Q: What is the target, and where does the binder sit?

A: It is a NUDIX hydrolase from Actinomycetes. The site spans a beta strand, the loop after it and a neighboring helix.

Q: Here is the target sequence: MEITQVYGWLVDGHGRVMARIDDGHWGLPGGTPELYDSDRVATLVREVDEEVQVRIADPVYLGYQEVLHPNHRSHAQLRMVARITELLPRRPDPDNGRIHGRILASFDAVLDGLNWGPSTEGQAECARRIAEARWGLPVMSPTAGPALD

And here is the starting minibinder, 92 residues long: METTNKMYEAGGHLVSLSKERYKDEDGETVTVLGAFLSSAPLYEDADEEELEELEEFFEEIEEELEEEEDEDSEELAARLRRFRRRLRRLRR

How do they fit together?

A: The binder's third strand pairs with the target strand, its first two strands cover the target helix, and its second helix rests against the target strand's side chains. All structures and effects on binding here are computed predictions, not measurements. Each variant is built on, and compared with, the incumbent, meaning the best design so far.

Q: Is L37I expected to increase the binder's affinity for the target?

A: No, no change is expected, so the starting design remains the incumbent. Position 37, in the third strand, makes a backbone hydrogen bond with target L62, which isoleucine supplies just as leucine does. Elsewhere, binder R79 stops packing against target Y64, at no evident cost.

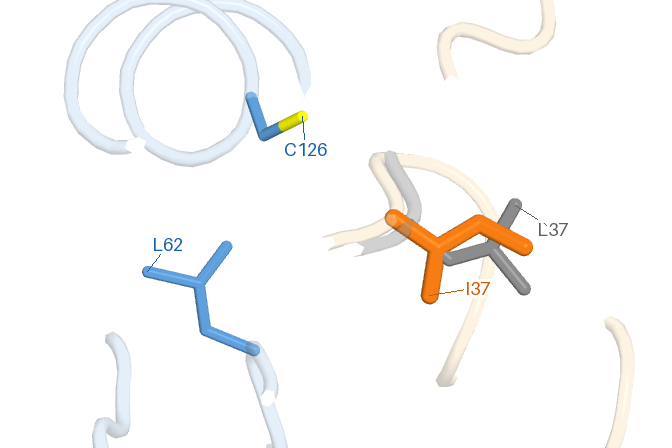
L37I near target L62 and C126, with the old side chain gray, the new one orange and target residues blue. These views use one predicted model apiece and draw its polar contacts as dashes; some don't hold up in repeat predictions, and the text doesn't count them.

Q: How would you classify the effect of R86F on binding: increased, decreased or unchanged?

A: Increased, in the prediction, and this variant becomes the incumbent. Arginine at this second-helix position lies against target Y61, whereas phenylalanine reaches both Y61 and Y64. An aromatic ring probably suits these tyrosines better than a flexible, charged side chain. Meanwhile, binder T3 meets target S119, and binder E28 lets go of target N71.

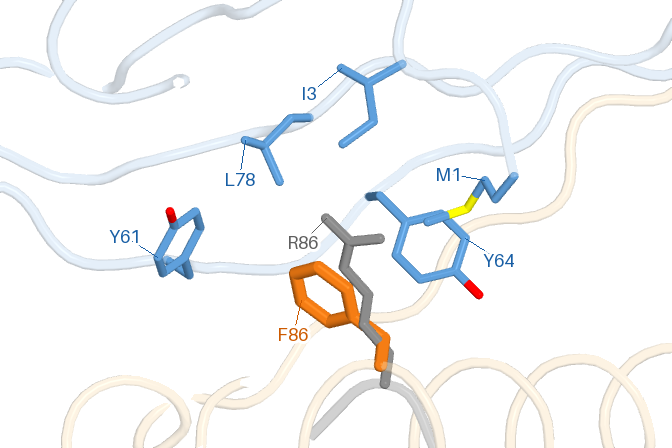
R86F with target Y61, Y64 and L78 among the surrounding residues.

Q: Does E28D strengthen the binder's hold?

A: No, predicted binding stays roughly where it was, and E28 remains. This third-strand glutamate only grazes the target loop at H69, P70 and N71. Aspartate settles against P70 and hydrogen bonds to N71, but binder F86 loses contact with target Y61, so the changes may offset each other.

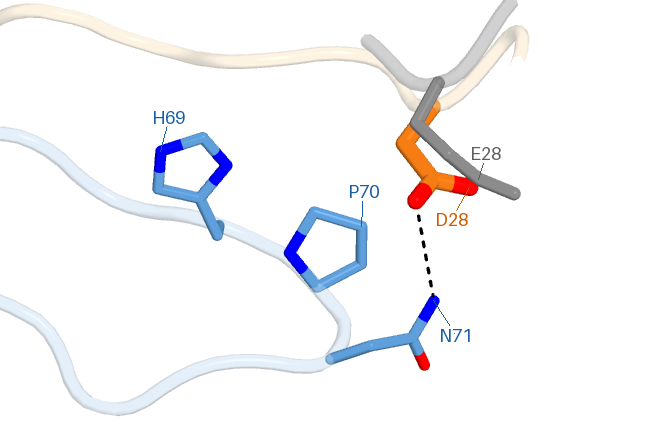
E28D beside target H69, P70 and N71.

Q: Should M1I raise affinity?

A: No, a decrease is expected, and the replacement is dropped. Methionine at the binder's N terminus brushes target W116, while isoleucine finds no lasting contact, and binder T3 separates from target S119. The shorter, branched side chain may shift this end of the binder, though such light contacts explain the result only partly.

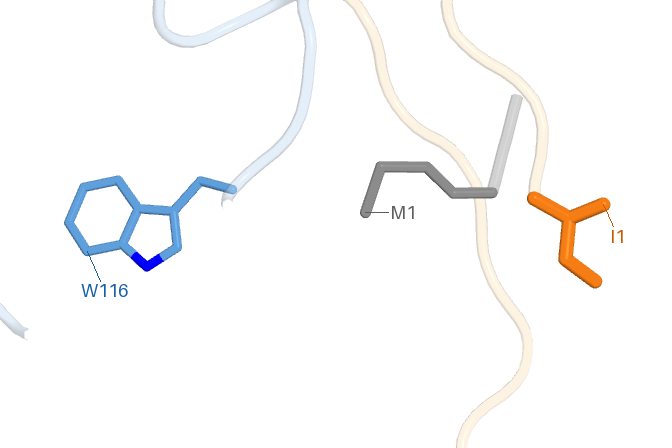
Binder replacement M1I near target W116.

Q: Is binding increased, decreased or unchanged with N5Q?

A: Unchanged, as modelled, so N5 stays. Both amides touch target S119 from the first strand, and the longer glutamine adds hydrogen bonds to the backbone of target P118 and G122. Binder S38, however, loses touch with target R129. The new bonds may do little more than replace bonds to water.

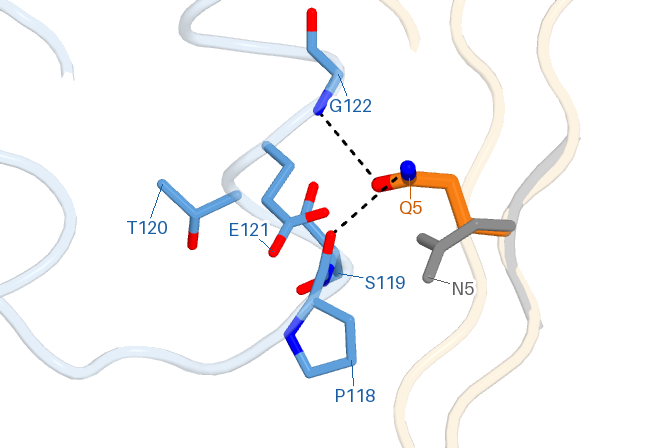
N5Q alongside the target stretch from P118 to G122.

Q: Does L90M tighten the binder's grip?

A: No, the computed grip is about the same, and leucine is retained. Either hydrophobic side chain leans on target Y61 from the second helix, so they appear to do the same job. A hydrogen bond from binder E28 to target N71 returns without a clear benefit.

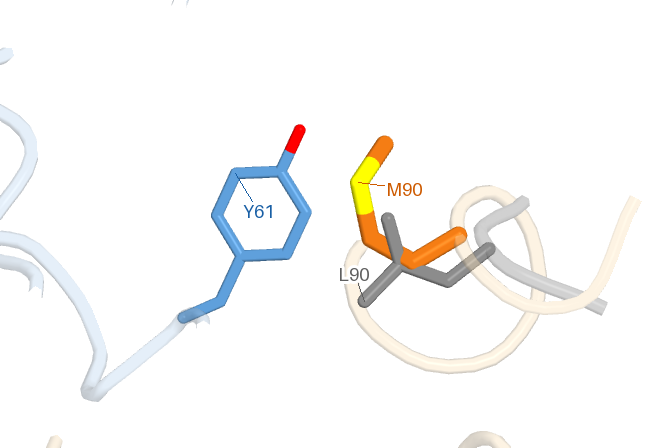
L90M next to target Y61.

Q: Is R79L in the binder expected to increase affinity?

A: Yes, an increase is expected, and it joins R86F in the incumbent. The second-helix arginine lies against target E66 and forms a salt bridge with it; leucine keeps only the packing. No new contact explains the gain. Binder R82 also pairs with E66, so perhaps the charge is dispensable here and a less flexible, helix-friendly side chain is easier to settle.

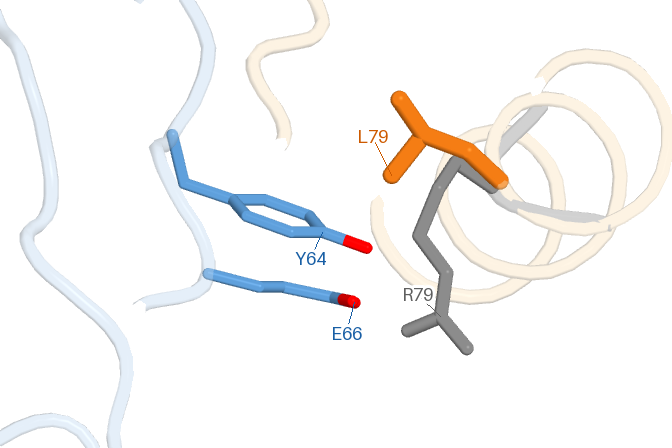
Binder replacement R79L with target Y64 and E66.

Q: On this incumbent, how would you classify E28D?

A: Predicted binding is unchanged, and glutamate again stays. It touches target P70, while aspartate also reaches H69 and hydrogen bonds to N71. Binder D24 gains a hydrogen bond to target H69 too. In neither background do extra contacts with this loop bring an advantage.

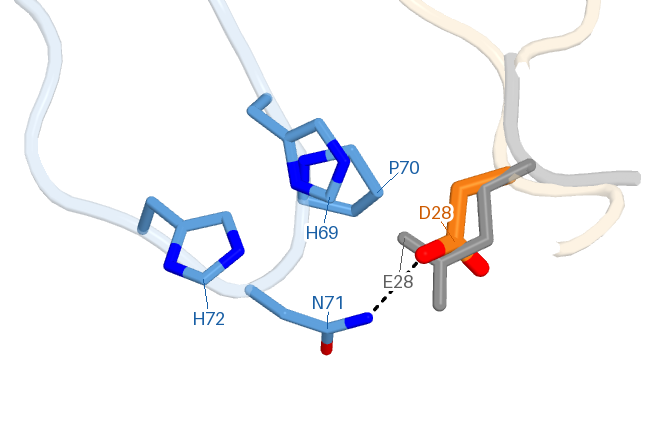
E28D with the target loop from H69 to H72.

Q: Does N5V strengthen binding?

A: No, modelled binding holds about level, so the incumbent stands. Valine, generally comfortable in a strand, keeps the contact with target S119 and adds P118, which binder T3 now touches as well. That extra nonpolar contact is apparently too little to matter.

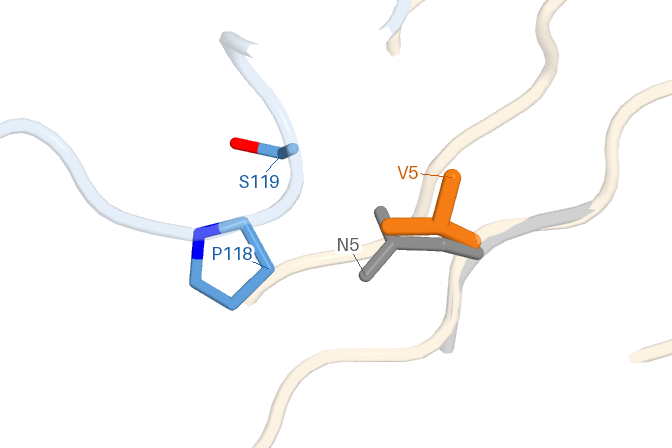
N5V beside target P118 and S119.

Q: Would A35S be expected to improve affinity?

A: No, no change is expected, and alanine remains. This third-strand position pairs with target Y64 through the backbone. Serine preserves that hydrogen bond, and its hydroxyl picks up no partner on the target.

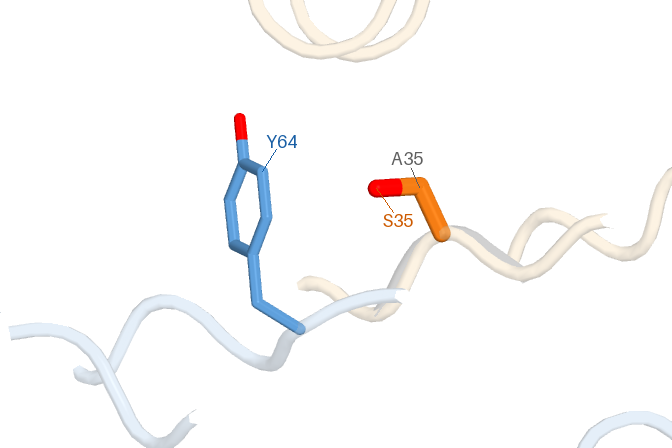
A35S next to target Y64.

Q: Does N5H count as increasing binding, decreasing it or leaving it unchanged?

A: Leaving it unchanged, by prediction, so it is not carried forward. Histidine rests on target S119 as asparagine does, while binder S18 loses its contact there. With glutamine and valine also level, position 5 looks tolerant of varied chemistry.

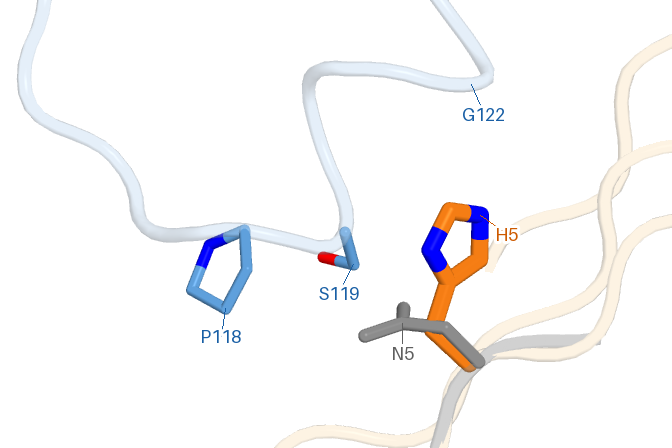
N5H with target P118, S119 and G122.

Q: Does E28I give the binder a firmer hold?

A: No, the predicted hold is much the same, and E28 is kept. Isoleucine adds target H69 to the existing P70 contact. Hydrogen bonds also appear from binder N5, D24 and F83 to target P118, H69 and Y64, respectively. The longer contact list brings no gain, and the negative charge at 28 seems unnecessary.

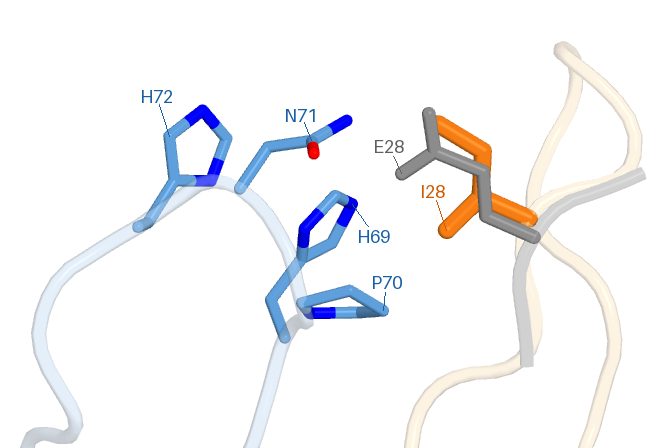
E28I near target H69, P70, N71 and H72.

Q: Is S38A expected to increase affinity?

A: Yes, an increase is expected, and the incumbent now carries R86F/R79L/S38A. Serine in the third strand touches target C126 and R129; alanine sits against C126 and I130. That pair is largely nonpolar, so shedding a hydroxyl plausibly makes it easier to cover. The adjoining binder loop shifts too: P41 leaves target V60, I130 and R134, and L42 takes over at V60. Binder T3 and N5 also engage target P118, so the benefit may not be purely local.

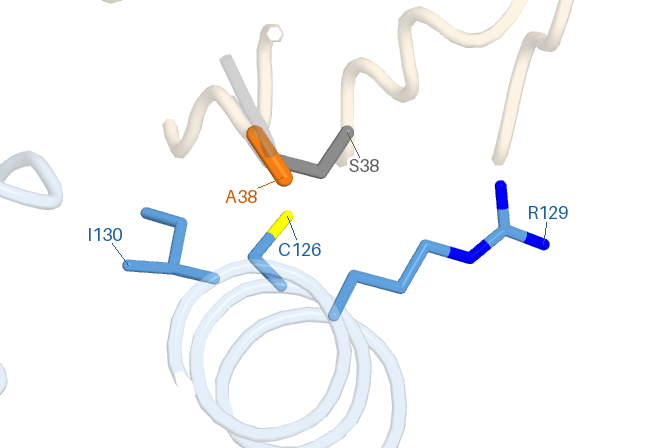
S38A with target C126, R129 and I130.

Q: How would you classify the effect of F36Q?

A: Computed binding is unchanged, and phenylalanine stays. From the third strand, its ring spans target L62 through Q65, along with target R79, Q123 and C126. Glutamine retains only L62, Q123 and C126, and binder T3 loses target S119. The contacts do not explain why giving up so much packing costs so little.

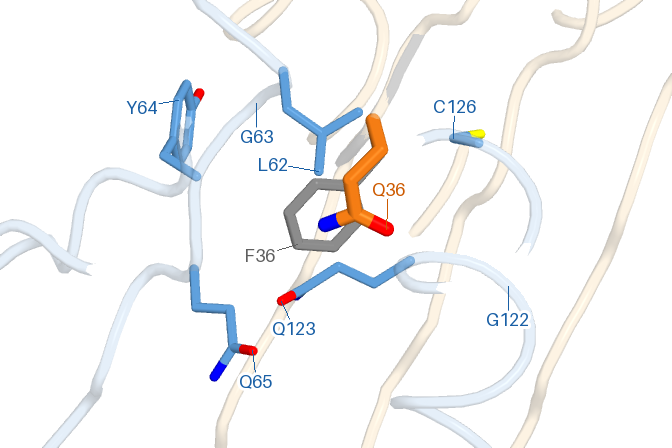
F36Q amid target L62 through Q65, G122, Q123 and C126.

Q: Does L37V strengthen the interaction?

A: No, its predicted strength barely moves, so leucine remains. Valine keeps the backbone hydrogen bond with target L62, as isoleucine does, suggesting that the main chain does the work here. Binder T3 and N5 lose contacts around target P118 and S119 with no clear penalty.

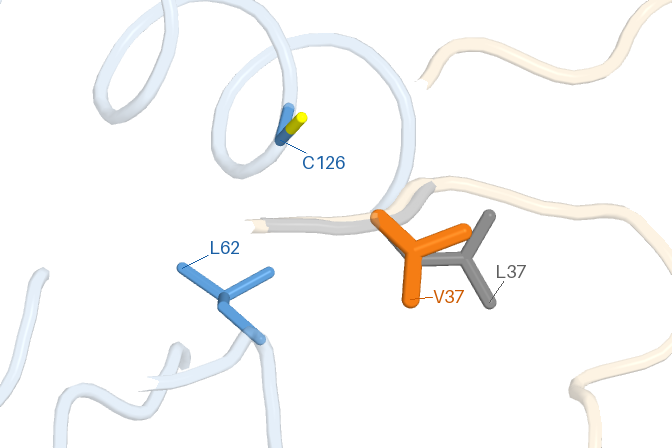
L37V near target L62 and C126.

Q: Should affinity rise with E20D?

A: No, no change is expected, and the incumbent stands. Both acidic side chains hydrogen bond to target S119 from the second strand, so the shorter one evidently reaches far enough.

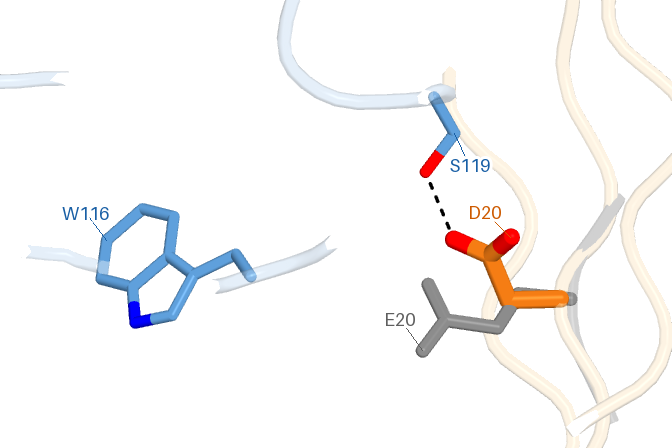
E20D beside target W116 and S119.

Q: With L33N, is binding increased, decreased or unchanged?

A: Unchanged in the prediction, so L33 is retained. The third strand keeps its backbone bond to target E66. Asparagine gives up leucine's packing against target L68 and adds another hydrogen bond to E66, possibly an even trade. Binder T3 also comes away from target P118 and S119.

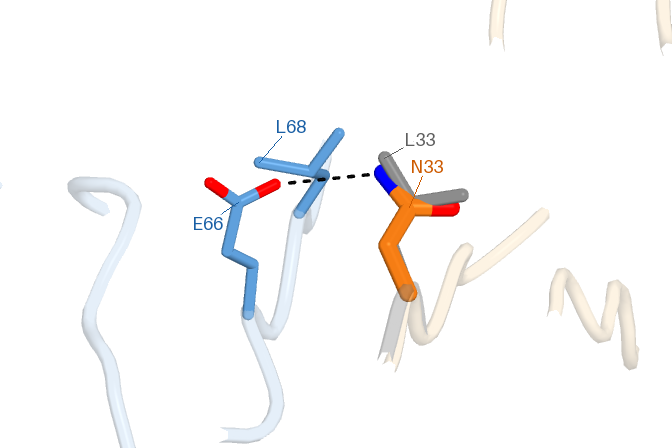
L33N with target E66 and L68.

Q: Does E69L strengthen the binder's hold on the target?

A: No, modelled binding stays about where it was, and the replacement is left out. Position 69 lies in a binder loop, where neither side chain makes a persistent contact with the target.

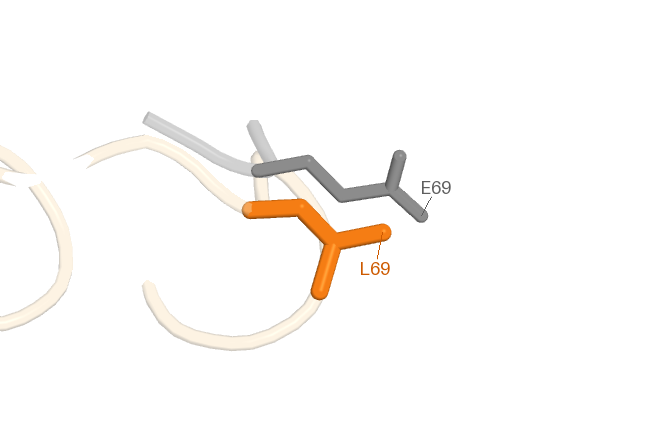
E69L, with no target residue close enough to be drawn.

Q: Which design ranks best overall?

A: The R86F/R79L/S38A variant, which is predicted to bind far better than the start and has a confidently modelled interface. Its sequence is: METTNKMYEAGGHLVSLSKERYKDEDGETVTVLGAFLASAPLYEDADEEELEELEEFFEEIEEELEEEEDEDSEELAALLRRFRRFLRRLRR

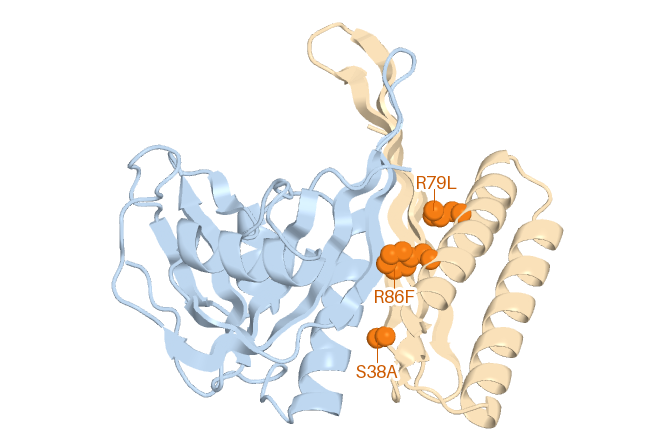
The whole complex, with the target pale blue, the binder pale orange and the R86F/R79L/S38A side chains as orange spheres.

Q: So what does this target want from a binder?

A: The predictions favor a paired strand with nonpolar packing around it. Binder positions 31, 33, 35 and 37 form backbone hydrogen bonds with target L68, E66, Y64 and L62, and the side-chain swaps tried at 33, 35 and 37 are tolerated. The clearest preferences are an aromatic ring at 86 against target Y61 and Y64, leucine over arginine at binder 79, and a small nonpolar residue at 38 against target C126 and I130.

Binder F36 covers a broad patch, although glutamine does about as well. Binder E9 and R82 form salt bridges with target R129 and E66, but no variant tests them. The predictions argue against isoleucine in place of the binder's first methionine, and against relying on added contacts alone: those gained at binder positions 5 and 28 leave expected affinity where it was.